The binder, an antibody Fv, covered a largely helical face of the transcription elongation factor GreA, where hydrophobic side chains lie among glutamates and an arginine, and it reached across to a neighbouring strand and loops.

Target sequence: MTLWKIKKQYPMTQEGFEKLERELEELKTVKRPEVVEKIKVARSFGDLSENSEYDAAKDEQGFIEQDIQRVEHMLRNALIIEDTGDNNQVQLGKTVTFIEITR

Starting design: VH: EVQLLESGGGLVQPGGSLRLSCAASGFTFSDYWMSWVRQAPGKGLEWVSSIGRTEYVTYYADSVKGRFTISRDNSKNTLYLQMNSLRAEDTAVYYCARELIKLPVSSTDTGVWGQGTTVTVSS VL: QAVLTQPASLSASPGASASLTCTLRSGISVGDYNIYWYQQKPGSPPQYLLRYFSDSIKQQGSGVPSRFSGSKDASANAGILLISGLQSEDEADYYCMILHDTDDVFGGGTKLTVL

Folding the sequences together gives this model.
């Protein structure tokens, strides 16, 4: 279970929302296929019980799948608020996520 | 004028397939998330699926996962719902909806629904 | 254990106010959710009315009269749709919705009768 699922709504700007959309596309179209290929190549070396490249690739796959889940959840539960253009008025994105992670 | 027009409903046997379409006009279709929501006869609203601006951002209700596929063609301003392995409980009016949810709260844009297309799954 | 519970029916007189409730199940808190409201008249598709997260984060749908307003009752764990100055055309089914986990979740709907 990931800590990011504790938060039910994620206030963010339109720009922040669009960045998350691009991040998800990159995860699914670039990073996920890339790690699947790394795993395939590592398996071609034979003995998997002592294959450090296979182990590292499987760890990377786990992080990528967790990131996909996190971004999908944030996009789904986004609450888009207008950017006022004033840093002292609105706390968005990373600050909300950091608070949730550290708890 | 913002309009959504669903089509492709009909009578189909259990296990069959249908493809619903939703033609959009009067707005920049590619800027909006879109949804399918259904309503069984005499029942309430049930969300079916949502899609973001691209094909890579999709969500499904548990009741339709693995059987339904949401898609869009932004060059044709059209939303689709491919429905496979249809069951009697899929019988409903299917509405296409433009999602307001992913717009800034200060936006004057509003949610828009089509008139719906009827799917009947019966022997 | 429905995620959202709405009373099946509610009646009110013309000119009065109606307070429609949308109660979240235990384990989730109304304070964490944007509450969406829809109106549906017989034979018609639903129409978006408004969404309410807080007094500073809310939005009225285009063309929706100001006599429709949203709020929350934290002690009841509920979203509230207030319709003041009831008119006969307000007779309709009303649905609440929240984004819960990865799903849109609708309440069962309330049939409002204006007598």
């Amino acid at each position: 279970m990931t800590l990011w699922k504790i938060k039910k709504q994620y206030p963010m700007t339109q720009e922040g929302f669009e960045k998350l959309e691009r991040e998800l596309e990159e995860l699914k179209t670039v990073k996920r296929p890339e790690v699947v290929e790394k795993i395939k190549v590592a398996r071609s070396f034979g003995d998997l019980s002592e294959n450090s490249e296979y182990d590292a690739a499987k760890d990377e796959q786990g992080f990528i799948e967790q990131d996909i889940q996190r971004v999908e959840h944030m996009l789904r539960n986004a609450l888009i608020i207008e950017d006022t253009g004033d840093n002292n008025q609105v706390q968005l994105g990373k600050t909300v996520t950091f608070i949730e992670i550290t708890r | 004028e913002v309009q959504l027009l669903e089509s492709g409903g009909g009578l189909v046997q259990p296990g069959g397939s249908l493809r619903l379409s939703c033609a959009a006009s009067g707005f920049t279709f590619s800027d909006y998330w879109m949804s399918w929501v259904r309503q069984a006869p005499g029942k309430g609203l049930e969300w079916v699926s949502s899609i973001g601006r691209t094909e890579y951002v999709t969500y499904y209700a548990d009741s339709v996962k693995g059987r339904f596929t949401i898609s869009r063609d932004n060059s044709k301003n059209t939303l689709y719902l491919q429905m496979n392995s249809l069951r009697a409980e899929d019988t409903a009016v299917y509405y296409c909806a433009r999602e307001l949810i992913k717009l800034p709260v200060s936006s004057t844009d509003t949610g828009v629904w089509g008139q719906g297309t009827t799917v009947t799954v019966s022997s | 254990q429905a995620v959202l519970t709405q009373p099946a029916s509610l009646s009110a007189s013309p000119g009065a106010s109606a307070s429609l409730t949308c109660t979240l199940r235990s384990g989730i808190s109304v304070g964490d959710y944007n509450i969406y409201w829809y109106q549906q008249k017989p034979g018609s598709p639903p129409q978006y009315l408004l969404r309410y997260f807080s007094d500073s984060i809310k939005q009225q749908g285009s063309g929706v009269p100001s006599r429709f307003s949203g709020s929350k009752d934290a002690s009841a764990n509920a979203g509230i749709l207030l319709i003041s100055g009831l008119q006969s055309e307000d007779e309709a089914d009303y649905y609440c919705m929240i984004l819960h986990d990865t799903d849109d979740v609708f309440g069962g709907g309330t049939k409002l009768t204006v007598l």

All structures here were modelled, and every verdict on binding is a prediction drawn from those models, with nothing measured. Binder residues carry the prefix VH or VL and are numbered sequentially along each chain; residues without a prefix belong to GreA.

## Step 1: VH S50K + VH P104V

The binder with VH S50K + VH P104V was predicted to bind far less avidly than the starting design, which remained the current lead. VH S50 had hydrogen-bonded to R76, and VH P104, in CDR-H3, had rested against I80. The variant could not be placed reliably on GreA. A lysine beside R76 would plausibly crowd and repel it, though losing the proline may also have altered the loop.

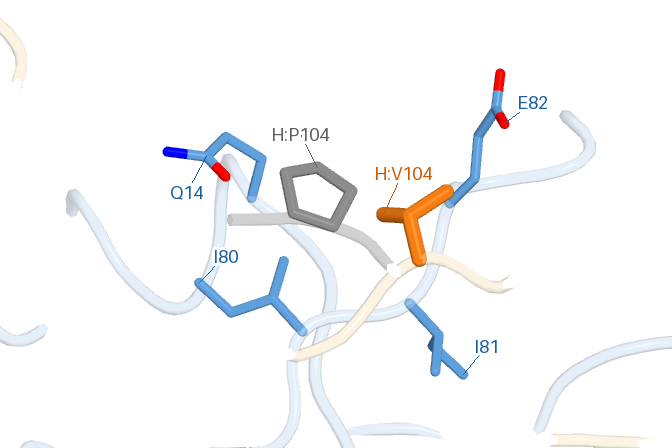
VH P104V laid onto the earlier design's pose, with the old side chain gray, the new one orange, and target residues Q14, I80, I81 and E82 blue. Dashes in these pictures mark polar contacts in a single prediction; the text counts only contacts that most of the models share.

## Step 2: VH W33Y + VH Y56L + VL L99W

With VH W33Y + VH Y56L + VL L99W in place, predicted engagement was far worse than for the current lead, and the set was dropped. VH W33 in CDR-H1 had covered F17 and L75 while hydrogen-bonding to E21, VH Y56 had lain along E25 and T29, and VL L99 had flanked R76. No trustworthy pose emerged. Tyrosine may not span the patch as an indole does, and a tryptophan beside R76 may be too bulky.

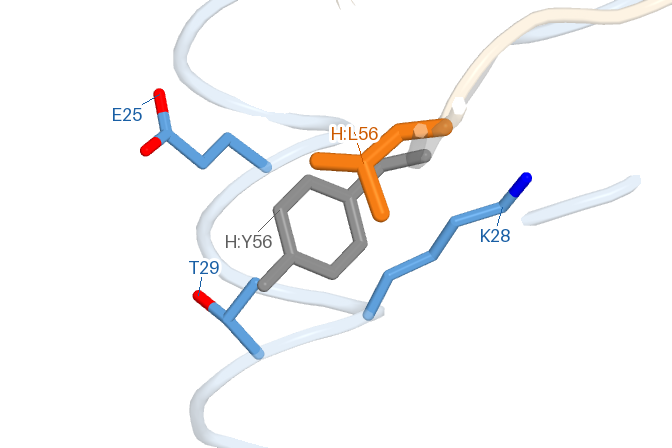
VH Y56L with target residues E25, K28 and T29.

## Step 3: VH V57I

The VH V57I variant was predicted to be the stronger binder and became the current lead. Valine at this CDR-H2 position had reached only L24. Isoleucine kept that contact and extended to E21 and L75, so its extra carbon probably filled a gap between the helices. Since the replacement came alone, the gain can be assigned to it.

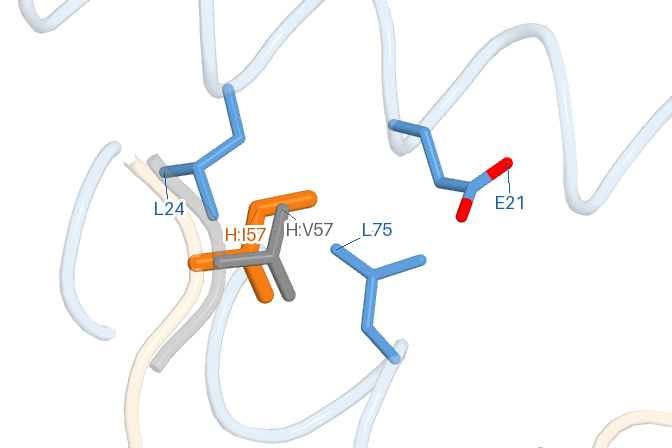
VH V57I with target residues E21, L24 and L75.

## Step 4: VH W33L + VH Y59V + VL D32K

Given VH W33L + VH Y59V + VL D32K, the binder's hold was expected to loosen greatly, so the current lead stood. VH Y59 in CDR-H2 had lain against E72 and R76 and hydrogen-bonded to the E72 backbone, while VL D32 had touched K8. The model settled on no clear complex. Shrinking both aromatics would sacrifice surface and hydrogen bonds, and a lysine near K8 could add repulsion.

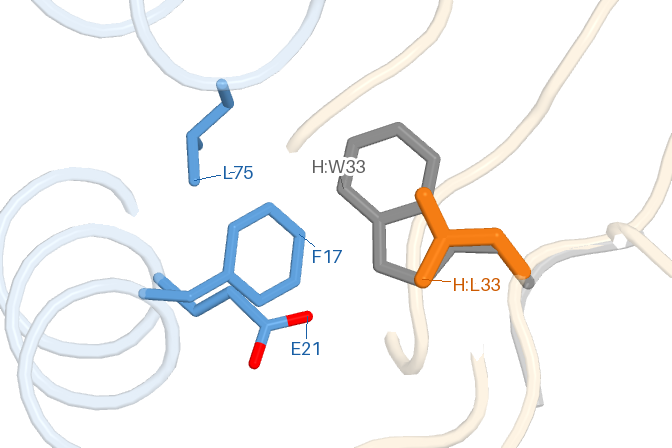
VH W33L laid onto the earlier design's pose, with F17, E21 and L75.

## Step 5: VH R53Y + VH Y59M + VL F53N

The binder carrying VH R53Y + VH Y59M + VL F53N was predicted to bind far less avidly than the current lead and was set aside. VH R53 in CDR-H2 had formed salt bridges with E18 and E21, and VL F53 in CDR-L2 had leaned on L79. The new pose was too uncertain to read. Tyrosine cannot supply the charge, nor methionine the hydroxyl of VH Y59, and either loss may have mattered.

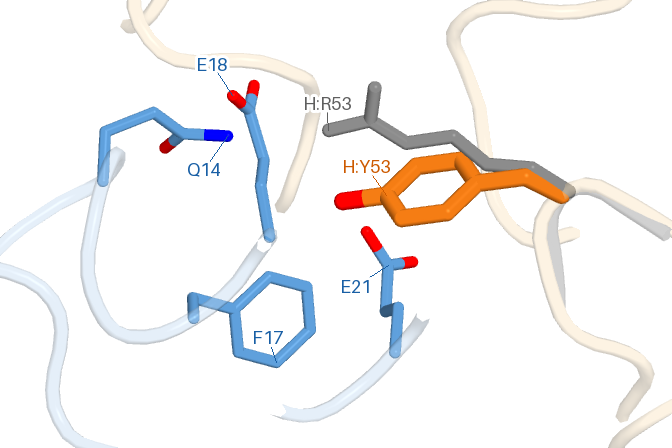
VH R53Y laid onto the earlier design's pose, with Q14, F17, E18 and E21.

## Step 6: VH L103I

With VH L103I, the target was engaged in the model about as well as by the current lead, which was retained. This CDR-H3 leucine had only grazed I80, and isoleucine merely brushed Q14 and I80. Framework residue VH W47 lost its contact with R76 at no evident cost. Swapping isomers at so marginal a position apparently changed little.

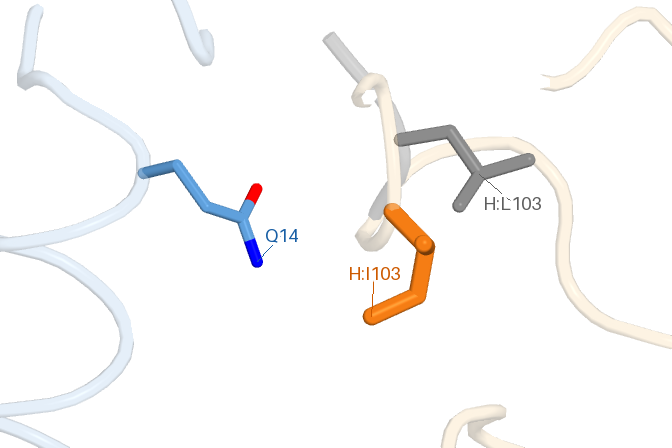
VH L103I with target residue Q14.

## Step 7: VH W33K + VH Y59H + VH K102Q

Built from the current lead, the VH W33K + VH Y59H + VH K102Q variant was computed to be much the weaker binder and went no further. VH K102 in CDR-H3 had contacted F17 and R76, bonding to the arginine's backbone despite their like charges. No dependable pose was found. A lysine replacing the indole over hydrophobic F17 and L75 is a likely liability, but the replacements cannot be separated.

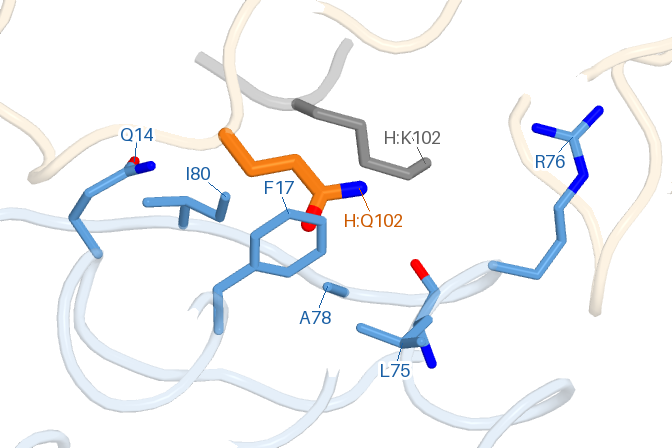
VH K102Q laid onto the earlier design's pose, with target residues including F17, R76 and I80.

## Step 8: VH L103N + VL F53L

With VH L103N + VL F53L present, the hold was predicted to tighten, and this became the current lead. Neither new side chain did much directly: VH N103 skimmed I80 and E82, and VL L53 just reached Q9, giving up the phenylalanine's contact with L79. The binder shifted, however. VH K102 settled against A78 and I80 and took over backbone pairing with I80 from VH V105, while VH P104 left I80 and VH R53 eased away from E21. The benefit may have come from this reseating.

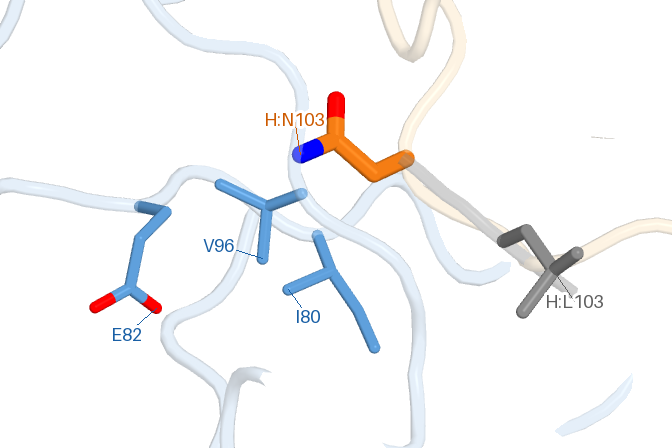
VH L103N with I80, E82 and V96, the old binder laid onto the new pose.

## Step 9: VH Y32S + VL Y33N

The binder with VH Y32S + VL Y33N was expected to bind about as avidly as the current lead and was not adopted. VH position 32 made no persistent contact with either side chain. In CDR-L1, VL Y33 had rested on K8, which asparagine scarcely reached. The pose moved, but neither ring seemed essential.

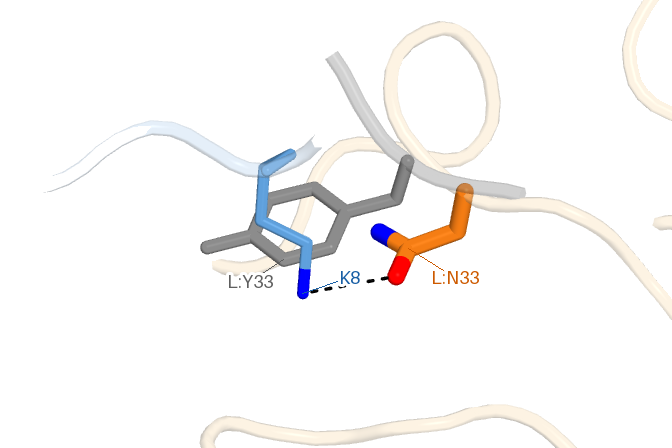
VL Y33N with target residue K8.

## Step 10: VH Y32L + VL Y33W

With VH Y32L + VL Y33W in place, modelled engagement was far worse, and the current lead stayed. VH L32 remained off the interface, while VL W33 contacted Q9 as well as K8. The pose shifted, breaking the hydrogen bond from VH S50 to R76 and costing VH K102 its A78 contact and backbone pairing with I80. The larger ring at the rim may have levered the binder off more valuable interactions.

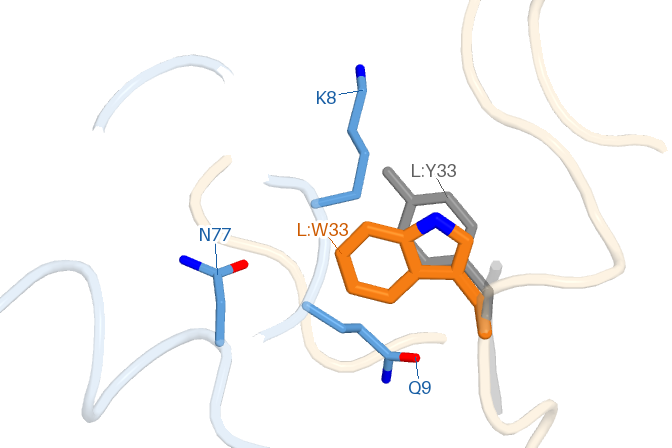
VL Y33W with K8, Q9 and N77, the old binder laid onto the new pose.

## Step 11: VL L53F

The VL L53F variant was predicted to be a weaker binder than the current lead, so leucine was kept. The restored phenylalanine found no stable partner, whereas leucine had lightly touched Q9, and the binder moved enough for VH K102 to lose A78. This reversal isolated part of step 8: leucine was preferable in this background, perhaps through its effect on the seating of the Fv.

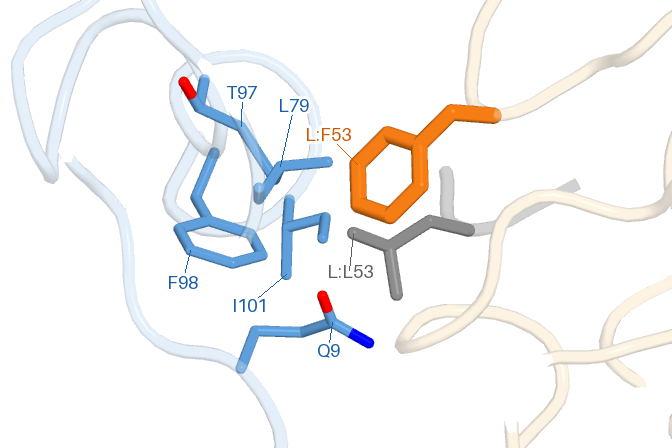
VL L53F with target residues including Q9, L79 and F98.

## Step 12: VH K102G + VL N34L + VL L99I

Given VH K102G + VL N34L + VL L99I, the hold was expected to tighten, and the variant became the current lead. Glycine surrendered the lysine's contacts with F17, R76, A78 and I80 and made a backbone hydrogen bond to Q14. In the shifted pose, VH I101 moved onto F17 and R76, and VH R53 closed on E21 again, although VH P104 left L79. VL L34 only brushed Q9 and L79, while VL I99 kept R76 but not N77. Removing the lysine plausibly let a hydrophobic neighbour cover F17, though the VL replacements may share the credit.

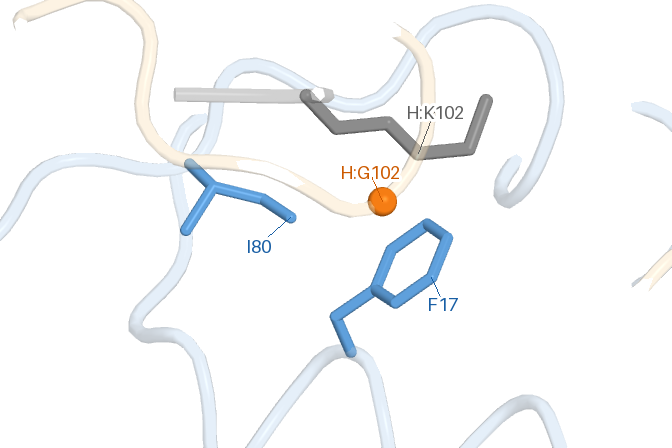
VH K102G with F17 and I80, the old binder laid onto the new pose.

## Step 13: VH N103L + VH P104G

With VH N103L + VH P104G, predicted engagement roughly matched that of the current lead, which was unchanged. VH position 103 stayed peripheral. VH P104 had sat against I80 and E82, which glycine only skimmed, and VH R53 no longer pressed on E21. The proline's contacts therefore looked dispensable in this setting.

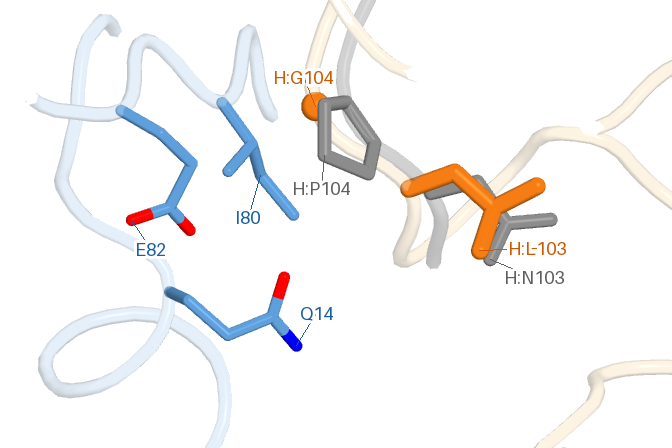
VH N103L + VH P104G with Q14, I80 and E82.

## Step 14: VH Y59Q + VL D55I + VL I99Q

The binder with VH Y59Q + VL D55I + VL I99Q was predicted to bind far less avidly than the current lead and was discarded. VH Q59 still touched R76 but lost E72. VL Q99 in CDR-L3 left R76 for a backbone hydrogen bond with Q9, and VL position 55 stayed out of steady contact. As the pose shifted, VH G102 lost Q14, and L79 passed from VH V105 to VL L34 and VL L53. Thinning the nonpolar walls around R76 is a reasonable explanation.

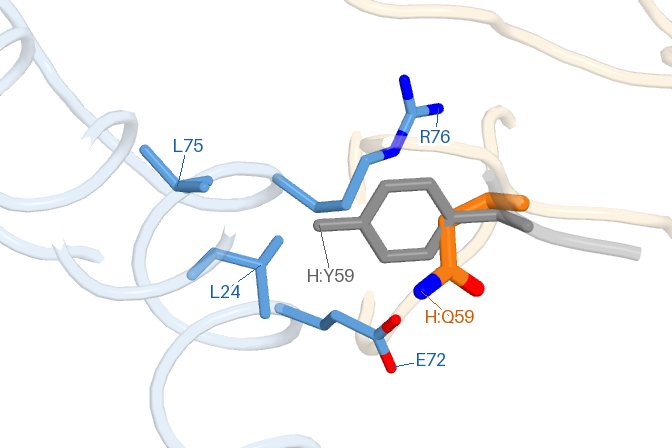
VH Y59Q with L24, E72, L75 and R76.

## Step 15: VL S56R

With VL S56R in place, the target was engaged in the model about as well as by the current lead, and serine was retained. It had made no lasting contact from CDR-L2, whereas arginine paired backbone to backbone with F98. The contacts do not explain why that added bond brought no clear gain.

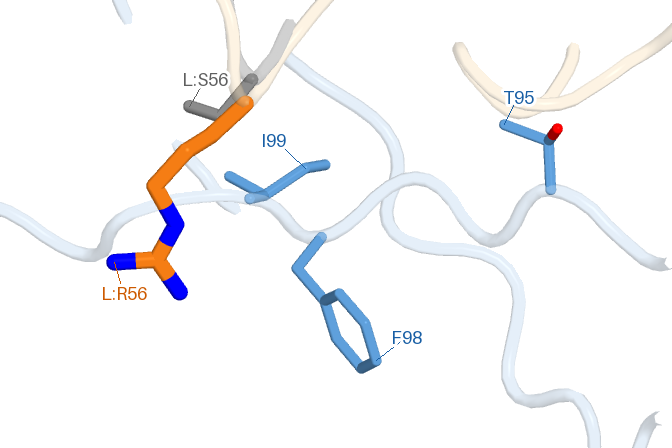
VL S56R with target residues T95, F98 and I99.

## Step 16: VH Y56R + VH Y59E

The VH Y56R + VH Y59E variant was computed to be a far weaker binder than the current lead and was not kept. VH R56 preserved the tyrosine's contacts and added a salt bridge to E25, which also gained a hydrogen bond from VH T54. VH E59, however, lost the bond to the E72 backbone and put a carboxylate near that glutamate, while VH I57 slipped off L75. The damage around VH position 59 probably outweighed the new polar contacts.

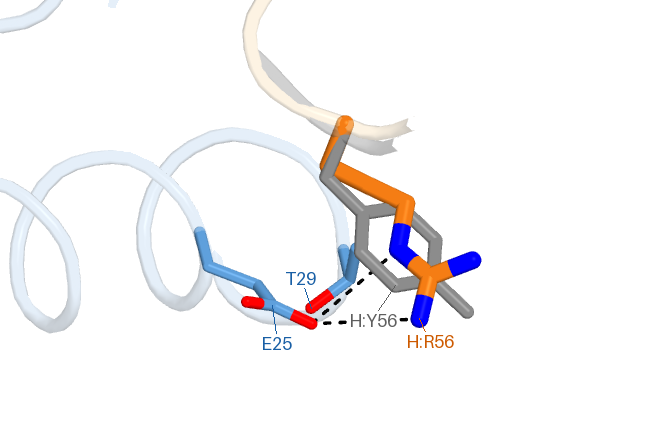
VH Y56R with target residues E25 and T29.

## Step 17: VH Y56T + VL K58L

With VH Y56T + VL K58L present, the predicted hold stayed about the same, and the current lead remained. Threonine lay against E25 and K28 instead of E25 and T29, keeping the backbone hydrogen bond to K28. VL position 58 made no regular contact before or after, and VL D101 gained a backbone hydrogen bond with H73. A large ring seemed unnecessary at VH position 56.

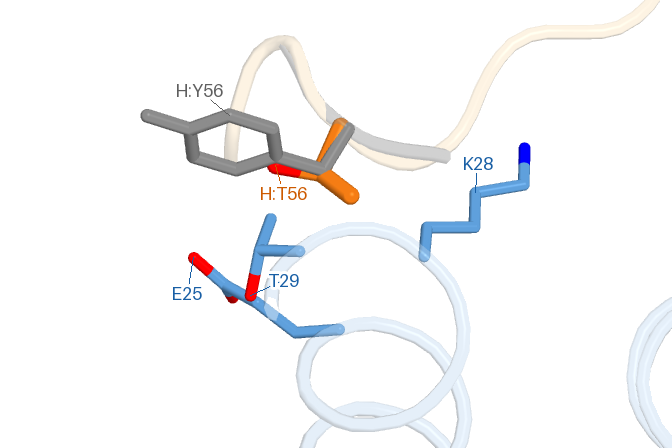
VH Y56T with target residues E25, K28 and T29.

## What GreA wants from a binder

The best design overall came from step 12 and was predicted to bind far better than the start, with a confidently modelled interface. It carried VH V57I + VH K102G + VH L103N + VL N34L + VL F53L + VL L99I.

Final design: VH: EVQLLESGGGLVQPGGSLRLSCAASGFTFSDYWMSWVRQAPGKGLEWVSSIGRTEYITYYADSVKGRFTISRDNSKNTLYLQMNSLRAEDTAVYYCARELIGNPVSSTDTGVWGQGTTVTVSS VL: QAVLTQPASLSASPGASASLTCTLRSGISVGDYLIYWYQQKPGSPPQYLLRYLSDSIKQQGSGVPSRFSGSKDASANAGILLISGLQSEDEADYYCMIIHDTDDVFGGGTKLTVL

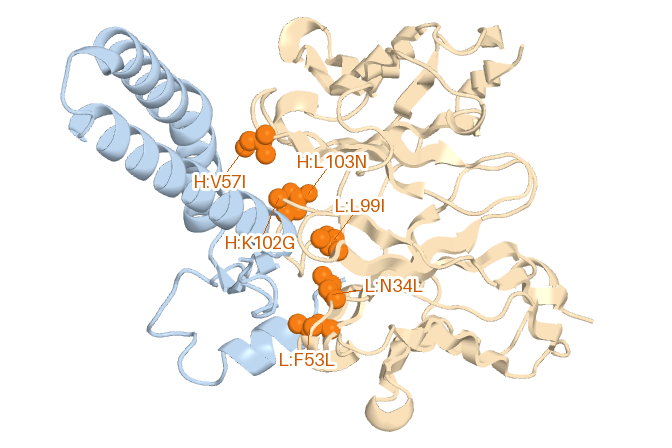
The whole final complex, with GreA pale blue, the binder pale orange, and side chains that differ from the start as orange spheres.

The predictions favor hydrophobic cover over F17, L24 and L75, supplied here by VH W33, VH I57 and VH I101, with VH R53 offering a positive charge to E21. They also favor enclosing R76 between aromatic or aliphatic side chains, VH Y59 and VL I99, while the acids VH E99 and VL D104 meet its charge. Every variant that replaced VH W33 or VH Y59 fared far worse, although neither was ever changed alone.

Along the strand, the favored design paired the VH V105 backbone with I80 and covered L79 with VH V105 and VL I57. Leucine was preferred to phenylalanine at VL position 53, and glycine at VH position 102 did well alongside its accompanying replacements. VH positions 56, 103 and 104 tolerated some variation.

The models argue, with less certainty because these replacements came in groups, against a new positive charge beside R76, an acid facing E72, and extra bulk near K8 and Q9. Added contacts at the rim brought no predicted benefit when the central ones were disturbed.